A minibinder on a bacterial bS18-alanine N-acetyltransferase, examined residue by residue

The target is the bacterial enzyme [Ribosomal protein bS18]-alanine N-acetyltransferase, which acetylates the amino terminus of a ribosomal protein. The surface covered by the binder is largely greasy, with a polar rim. Phe40 and Phe41, at the end of a target helix, form its center; Asn34, Ile37 and Ser38 lie earlier on that helix, and Glu30 lies at its far edge. Beside them run a strand carrying Lys6 and Asn7, a second helix starting near Lys10, and the neighboring Phe48 and Gln98.

Target sequence: MDFYIKNVSKNDLAEILEIEKVCHARPWDEKAFNVEISKFFSALSFFFAARDKASDRLLGYIIADKIADYAHISNVAVAPEFRKNGIATGLLKQVERQVFAAGLSSLTLEVRENNEAALEMYKKFGYEIKGRRPKFYEDKYDGLIMWKRL

Starting binder sequence: MLTDELLEKYLKSVKKHLEGMSKSEIIEKMKEDLKKESFTLNIIDEDDNIKQIEVSSKEDLDKFREFVKKLEQQ

Predicted structure:
Amino acid sequence: MDFYIKNVSKNDLAEILEIEKVCHARPWDEKAFNVEISKFFSALSFFFAARDKASDRLLGYIIADKIADYAHISNVAVAPEFRKNGIATGLLKQVERQVFAAGLSSLTLEVRENNEAALEMYKKFGYEIKGRRPKFYEDKYDGLIMWKRL
Amino acid sequence: MLTDELLEKYLKSVKKHLEGMSKSEIIEKMKEDLKKESFTLNIIDEDDNIKQIEVSSKEDLDKFREFVKKLEQQ
């Protein structure tokens, strides 16, 4: 599958909201996404989307926030029908590139302990488990805290 | 080196990419940046590339402040 990565704009939001609804138990609303776009223009966030080169369909997105001297990945989503096509990998590469270009030296995230695909991907990218939040997800699954130094 | 041209590109980039933010909301965001001793602005150019502008010198801070004032007066 041939795709490209772009900075998110307002014209992406309707498609982002549709993916958000099917990917997350507690989906963000449009206002939350607009806040993240606004933060980008003050260099406080990073928000990228992947689009199919042939159809221009939105395939997935990634959001990270600047926190002091590091960035926190707060949302990653890929449309279920397009998973396992390298889209999450491409989005992660872009966010890491831009976090590094912004002078930040590390990234952190939380991943559900039972999300084996995401865990394997982050480990391949050099993320390491540094902590655990008991019953962080749905009061049932632990959240694994992962870090990578860029 | 903050210029009027870069500031107009910054404003245009914000308006193009952000849903529902009014001129007054953009001005308030710029005022939040001015509470800092230094900050970085991101511009998305027409080729979807990111250009970063550090605003930290007295000259750049004064330039940004005057730009915000002019926007408020329009």

The starting binder, a small protein of 74 residues, sets its first helix and two strands against Phe41 and its second helix near Ser38 and Ser42. Every structure and every outcome below is computed; none has been tested in the laboratory. Each design carries one substitution and is compared with the parent, the best design so far.

1. The first design has tyrosine in place of Glu19, in the loop after the binder's first helix. With this substitution, predicted binding comes out weaker than for the parent, which is kept. Glu19 lies against the target's Lys10, close to the like-charged Glu30, and its backbone hydrogen-bonds to Asn34. Tyr19 still rests on Lys10, but the bond to Asn34 is gone. Removing a negative charge near Glu30 is evidently not enough by itself; tyrosine probably offers that acid nothing in return.

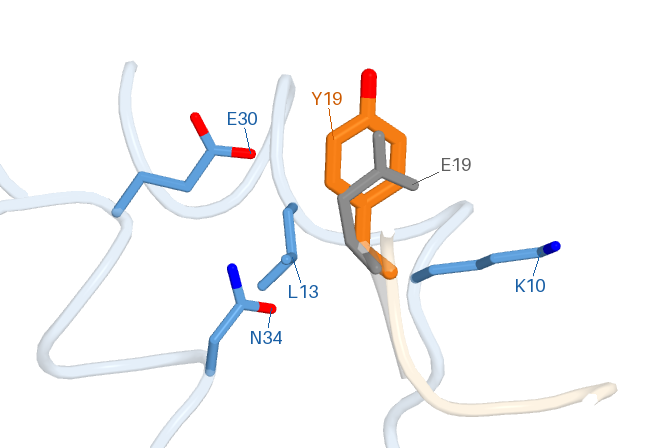
Tyrosine (orange) in place of the binder's Glu19 (gray), with target residues Lys10, Leu13, Glu30 and Asn34 in blue. Throughout, dashed lines are the polar contacts of just the one model drawn; the text counts only contacts that most of the models share.

2. Evaluated next is lysine in place of Asp33, on the binder's second helix. This design is predicted to bind far more weakly than the parent, which stays. Asp33 hydrogen-bonds to the target's Ser42. Lys33 instead reaches the backbone of Phe41 and lies against that residue, while the binder's Lys29 loses its own bond to Ser42. New contacts do not make up for the old ones here, perhaps because a long, positive side chain replaces a short, negative one.

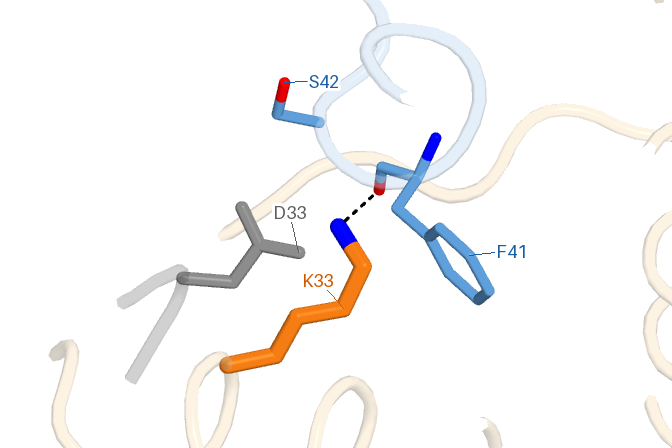
Lysine in place of the binder's Asp33, near target residues Phe41 and Ser42.

3. The third design has tyrosine in place of Ile50, on the binder's second strand. After this substitution, the binder likely binds much more loosely, and the parent is retained. Ile50 nestles among the target's Asn7, Phe40, Phe48 and Gln98. The model finds no reliable placement for Tyr50, so its contacts cannot be read. A plausible inference is that the larger, partly polar ring does not fit a space that suits isoleucine.

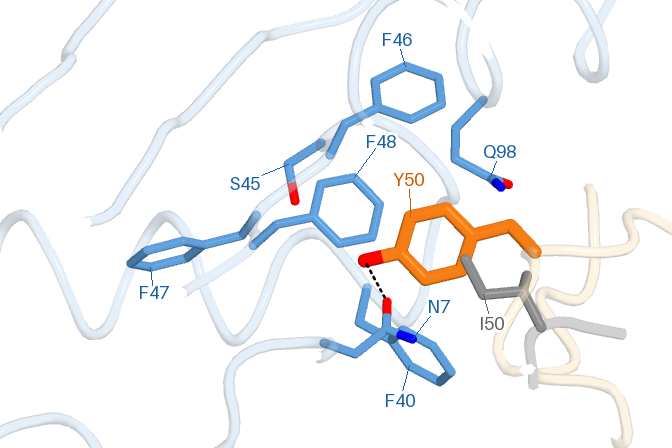
Tyrosine in place of the binder's Ile50, with Asn7, Phe40, Phe48 and Gln98 among the target residues drawn.

4. Next comes isoleucine in place of Lys36, in a binder loop at the edge of the interface. Modeling suggests that, upon this substitution, the binder loses affinity for the target; the parent is unchanged. Lys36 makes only glancing contact with the target's Leu44, and Ile36 makes none that lasts. Elsewhere, the binder's Leu18 even gains contact with Phe41. The contacts therefore do not explain the loss.

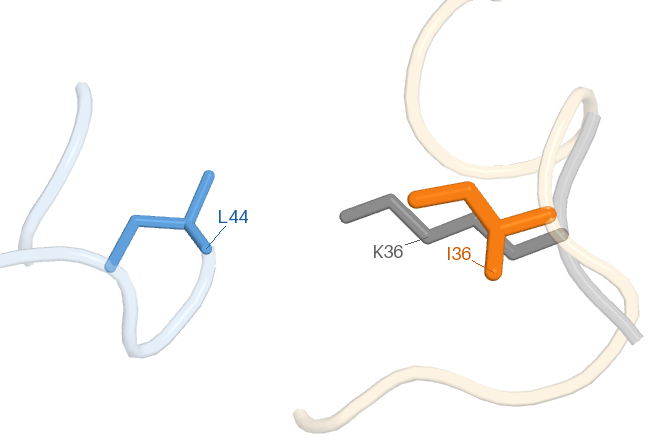
Isoleucine in place of the binder's Lys36, near target residue Leu44.

5. The next substitution is leucine in place of Lys29, on the binder's second helix. When it is modeled, the complex with the target is stabilized, and this design becomes the new parent. Lys29 hydrogen-bonds to the backbone of Ser38 and to Ser42; Leu29 gives up both bonds and simply rests on Ser38. Leu18 now touches Phe41 and the binder's Gln52 touches Ala102, while Glu19 leaves Lys10. These modest shifts do not clearly account for a predicted gain that comes despite two lost hydrogen bonds.

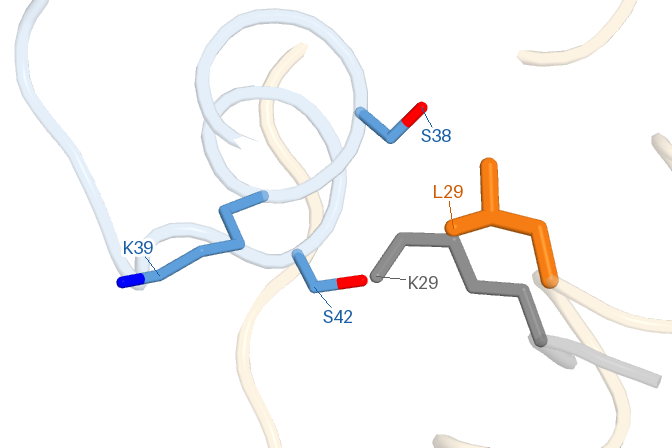
Leucine in place of the binder's Lys29, near target residues Ser38, Lys39 and Ser42.

6. Valine now replaces Asn42, on the binder's first strand. With this substitution, predicted binding comes out far weaker than for the parent, which is kept. Asn42 sits against Phe40, Phe41 and Ala43 of the target; its side chain hydrogen-bonds to the backbone of Phe40, and its own backbone pairs with that of Phe41. Val42 has no dependable placement in the model. Valine is similar in size but nonpolar, so it cannot replace the side-chain hydrogen bond, which is the likeliest reason for the loss.

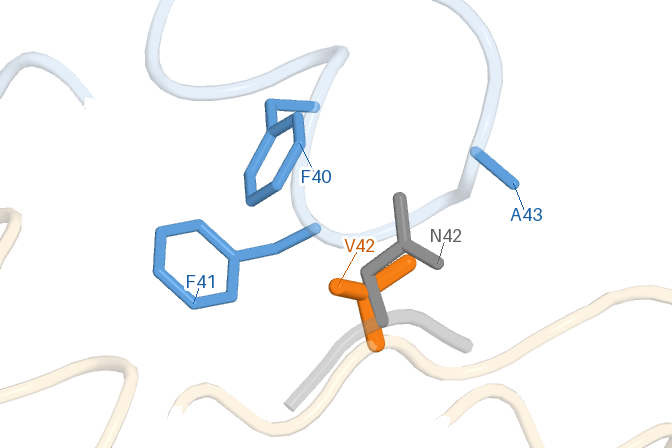
Valine in place of the binder's Asn42, near target residues Phe40, Phe41 and Ala43.

7. Evaluated here is asparagine in place of Asp48, on the binder's second strand. The design is predicted to bind far more weakly than the parent, which stays. Asp48 lies against Lys6 and Asn7 and hydrogen-bonds to Asn7 through both its backbone and its side chain. Asn48 keeps no lasting contact with the target, and Ile50 also leaves Asn7. The two side chains are nearly the same size, so the lost negative charge, close to the positive Lys6, is a reasonable suspect.

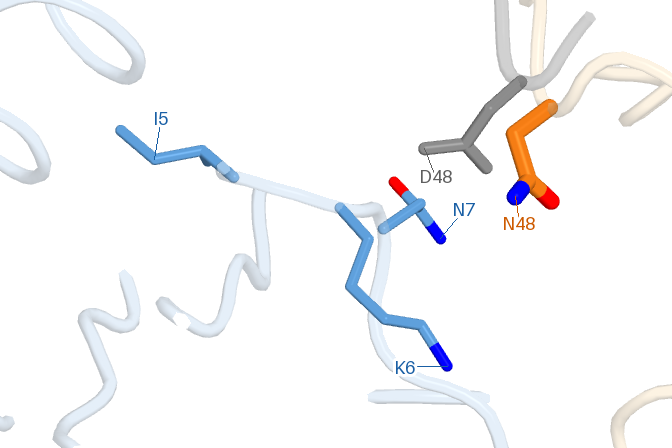
Asparagine in place of the binder's Asp48, near target residues Ile5, Lys6 and Asn7.

8. Position 19 is visited again, with glutamine in place of Glu19. After this substitution, the binder likely binds about as before, and the parent is not replaced. In this parent, Glu19 hydrogen-bonds to the target's Asn11. Gln19 only grazes Lys10 and Asn11, and Gln52 loses its contact with Ala102. Glutamine removes the charge that Glu30 would repel but also loses a hydrogen bond; the two effects may roughly cancel.

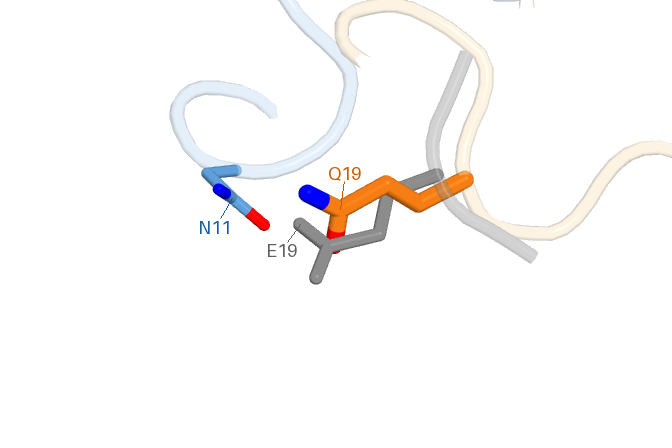
Glutamine in place of the binder's Glu19, near target residue Asn11.

9. On the binder's first helix, isoleucine takes the place of Tyr10. Modeling suggests that, upon this substitution, the binder loses affinity for the target, so the parent remains. Both side chains lie against Phe41. Around Ile10, the binder's Leu29, Met30 and Leu41 gain contact with Phe41, while His17 and Leu18 lose theirs, and Leu18 also leaves Ile37. The aromatic ring of tyrosine may simply be the better partner for the ring of Phe41.

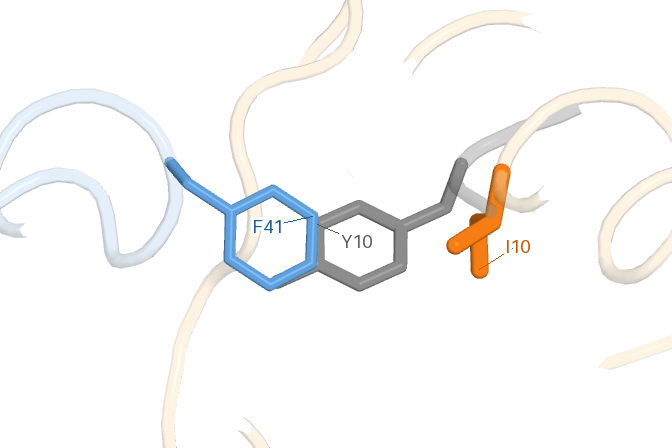
Isoleucine in place of the binder's Tyr10, near target residue Phe41.

10. The tenth design has valine in place of Ile50. When this substitution is modeled, the complex with the target is destabilized, and the parent is kept. Ile50 touches Asn7, Phe40, Phe48 and Gln98; Val50 retains only Phe40. Valine is just one carbon smaller, which suggests that isoleucine's extra reach is put to use here.

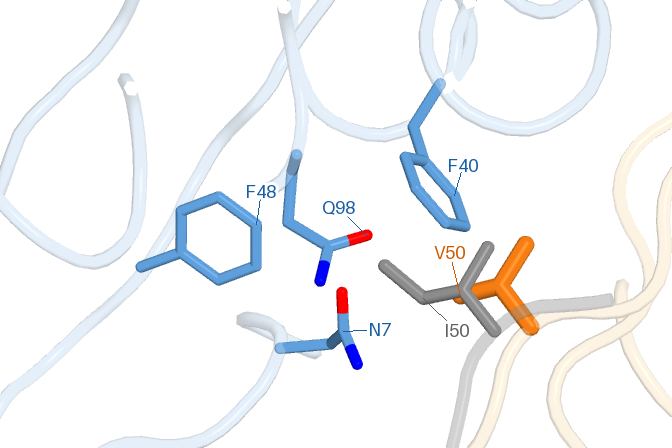
Valine in place of the binder's Ile50, near target residues Asn7, Phe40, Phe48 and Gln98.

11. Next, lysine stands in place of Glu19. With this substitution, predicted binding comes out stronger than for the parent, and the design becomes the new parent. The bond from Glu19 to Asn11 gives way to a broader set of contacts: Lys19 lies against Lys10, Leu13 and Glu30, forms a salt bridge with Glu30, and hydrogen-bonds to Asn34 through its backbone. The binder's Lys15 also gains a backbone bond to Lys10, although Gln52 leaves Ala102. Opposite charges now meet at Glu30, which probably underlies the gain.

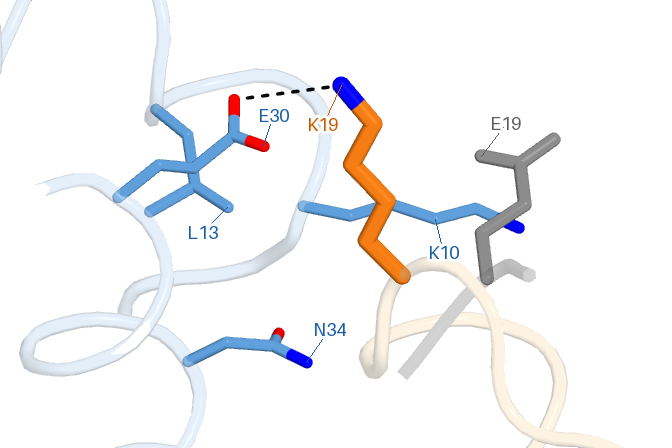
Lysine in place of the binder's Glu19, the old binder laid onto the new pose, with target residues Lys10, Leu13, Glu30 and Asn34.

12. Evaluated next is isoleucine in place of Leu29. This design is predicted to bind far more weakly than the parent, which stays. Leu29 now only brushes Ser38 and Ser42, whereas Ile29 sits more firmly on Ser38. Elsewhere, Lys15 loses its bond to Lys10, and Lys19 loses contact with Lys10 and Leu13. Those losses accompany the drop, but the contacts do not show why so similar a side chain would cause it.

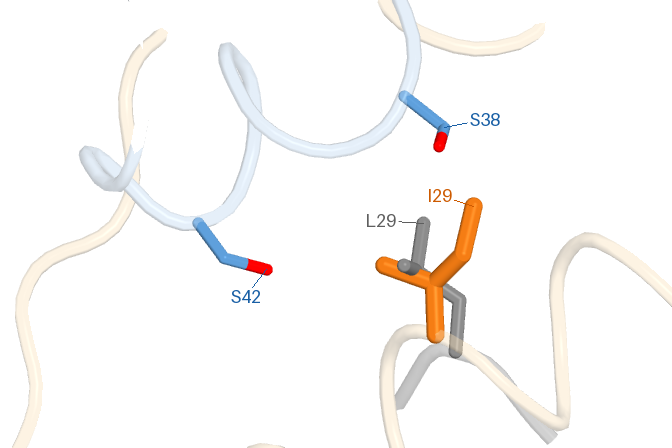
Isoleucine in place of the binder's Leu29, near target residues Ser38 and Ser42.

13. Tyrosine now replaces Asn42. After this substitution, the binder likely binds much more loosely, and the parent is retained. Asn42 still makes its side-chain bond to the backbone of Phe40 and its backbone pairing with Phe41, while the model cannot place Tyr42 with any certainty. Tyrosine is polar at its tip but far bulkier, so size is the probable obstacle.

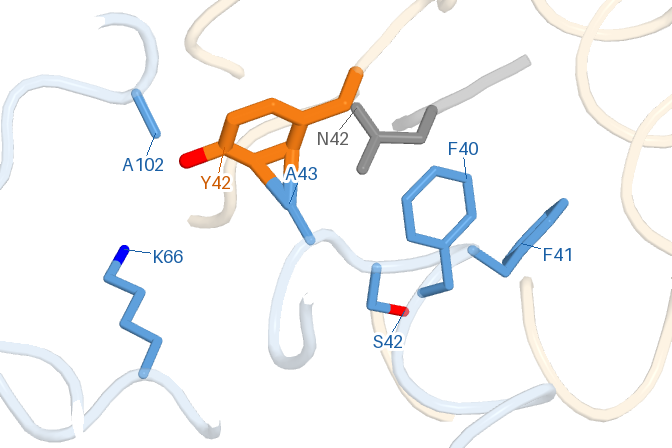
Tyrosine in place of the binder's Asn42, with Phe40, Phe41, Ser42 and Ala43 among the target residues drawn.

14. At position 33, glycine takes the place of Asp33. Modeling suggests that, upon this substitution, the binder loses much of its affinity for the target; the parent is unchanged. Having no side chain, Gly33 cannot keep the hydrogen bond to Ser42. Tyr10 gains a bond to the backbone of Phe41, but Lys15 and Lys19 lose their backbone bonds to Lys10 and Asn34. The missing acidic side chain is the simplest explanation.

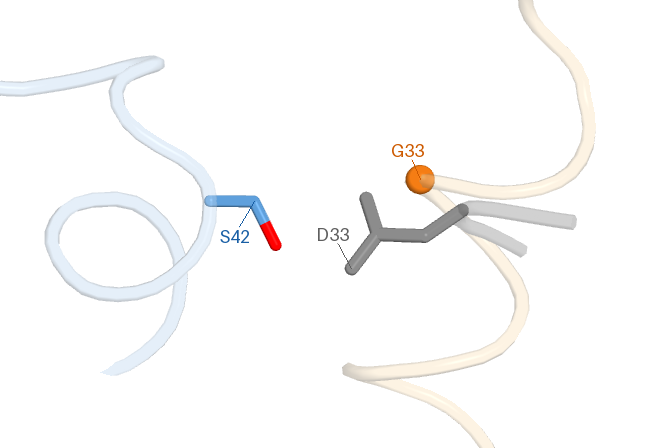
Glycine in place of the binder's Asp33, near target residue Ser42.

15. The next substitution is alanine in place of Leu18, in the loop after the first helix. When it is modeled, the complex with the target is strongly destabilized, and the parent is kept. Leu18 sits against Asn34, Ile37 and Ser38; Ala18 only skims Lys10, Ile37 and Phe41. Lys19 also leaves Glu30, and Asp48 leaves Lys6. Alanine is probably too small to cover this greasy patch.

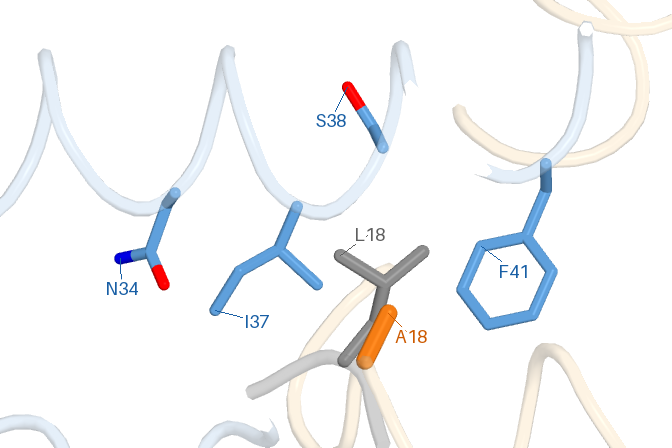
Alanine in place of the binder's Leu18, near target residues Asn34, Ile37, Ser38 and Phe41.

16. Phenylalanine is then tried in place of Leu18. With this substitution, predicted binding comes out far weaker than for the parent, which stays. The contacts of Leu18 with Asn34, Ile37 and Ser38 have no trustworthy counterpart, because the model does not settle on a position for Phe18. The ring is nonpolar like leucine, so its bulk is the likelier problem.

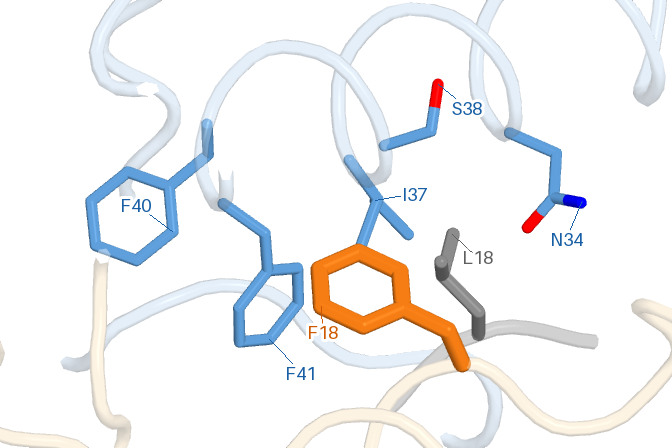
Phenylalanine in place of the binder's Leu18, laid onto the earlier design's pose, with target residues Asn34, Ile37, Ser38, Phe40 and Phe41.

The overall best is therefore the design with leucine at position 29 and lysine at position 19, predicted to bind more strongly than the starting binder.

Final binder sequence: MLTDELLEKYLKSVKKHLKGMSKSEIIELMKEDLKKESFTLNIIDEDDNIKQIEVSSKEDLDKFREFVKKLEQQ

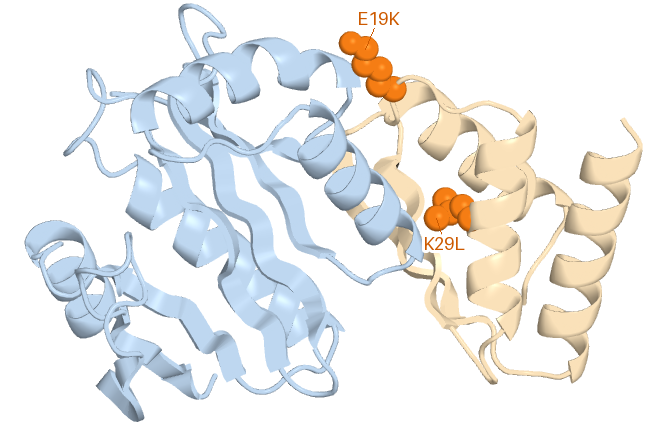
The whole final complex, target pale blue and binder pale orange, with the side chains that differ from the start shown as orange spheres.

What this target wants from a binder, as far as the predictions go, is a close-fitting nonpolar core with exact polar contacts around it. They favor a medium-sized nonpolar side chain at position 18, where leucine surpasses both alanine and phenylalanine, and at position 50, where isoleucine surpasses both valine and tyrosine. At position 10 they favor an aromatic ring against Phe41. Position 42 calls for a compact, polar asparagine to meet the backbone of Phe40; neither a nonpolar nor a bulky replacement serves. Acids are favored at position 33, beside Ser42, and at position 48, beside Lys6 and Asn7. At position 19, facing Glu30, a positive charge is favored, while glutamate, glutamine and tyrosine all fall short of it. Leucine is preferred at position 29 over lysine and isoleucine, though the contacts do not say why, and lysine at position 36 is better left alone for equally unclear reasons. The things to avoid are resizing the side chains that fill the core, removing the acids that meet Ser42 and Asn7, and placing a negative charge near Glu30.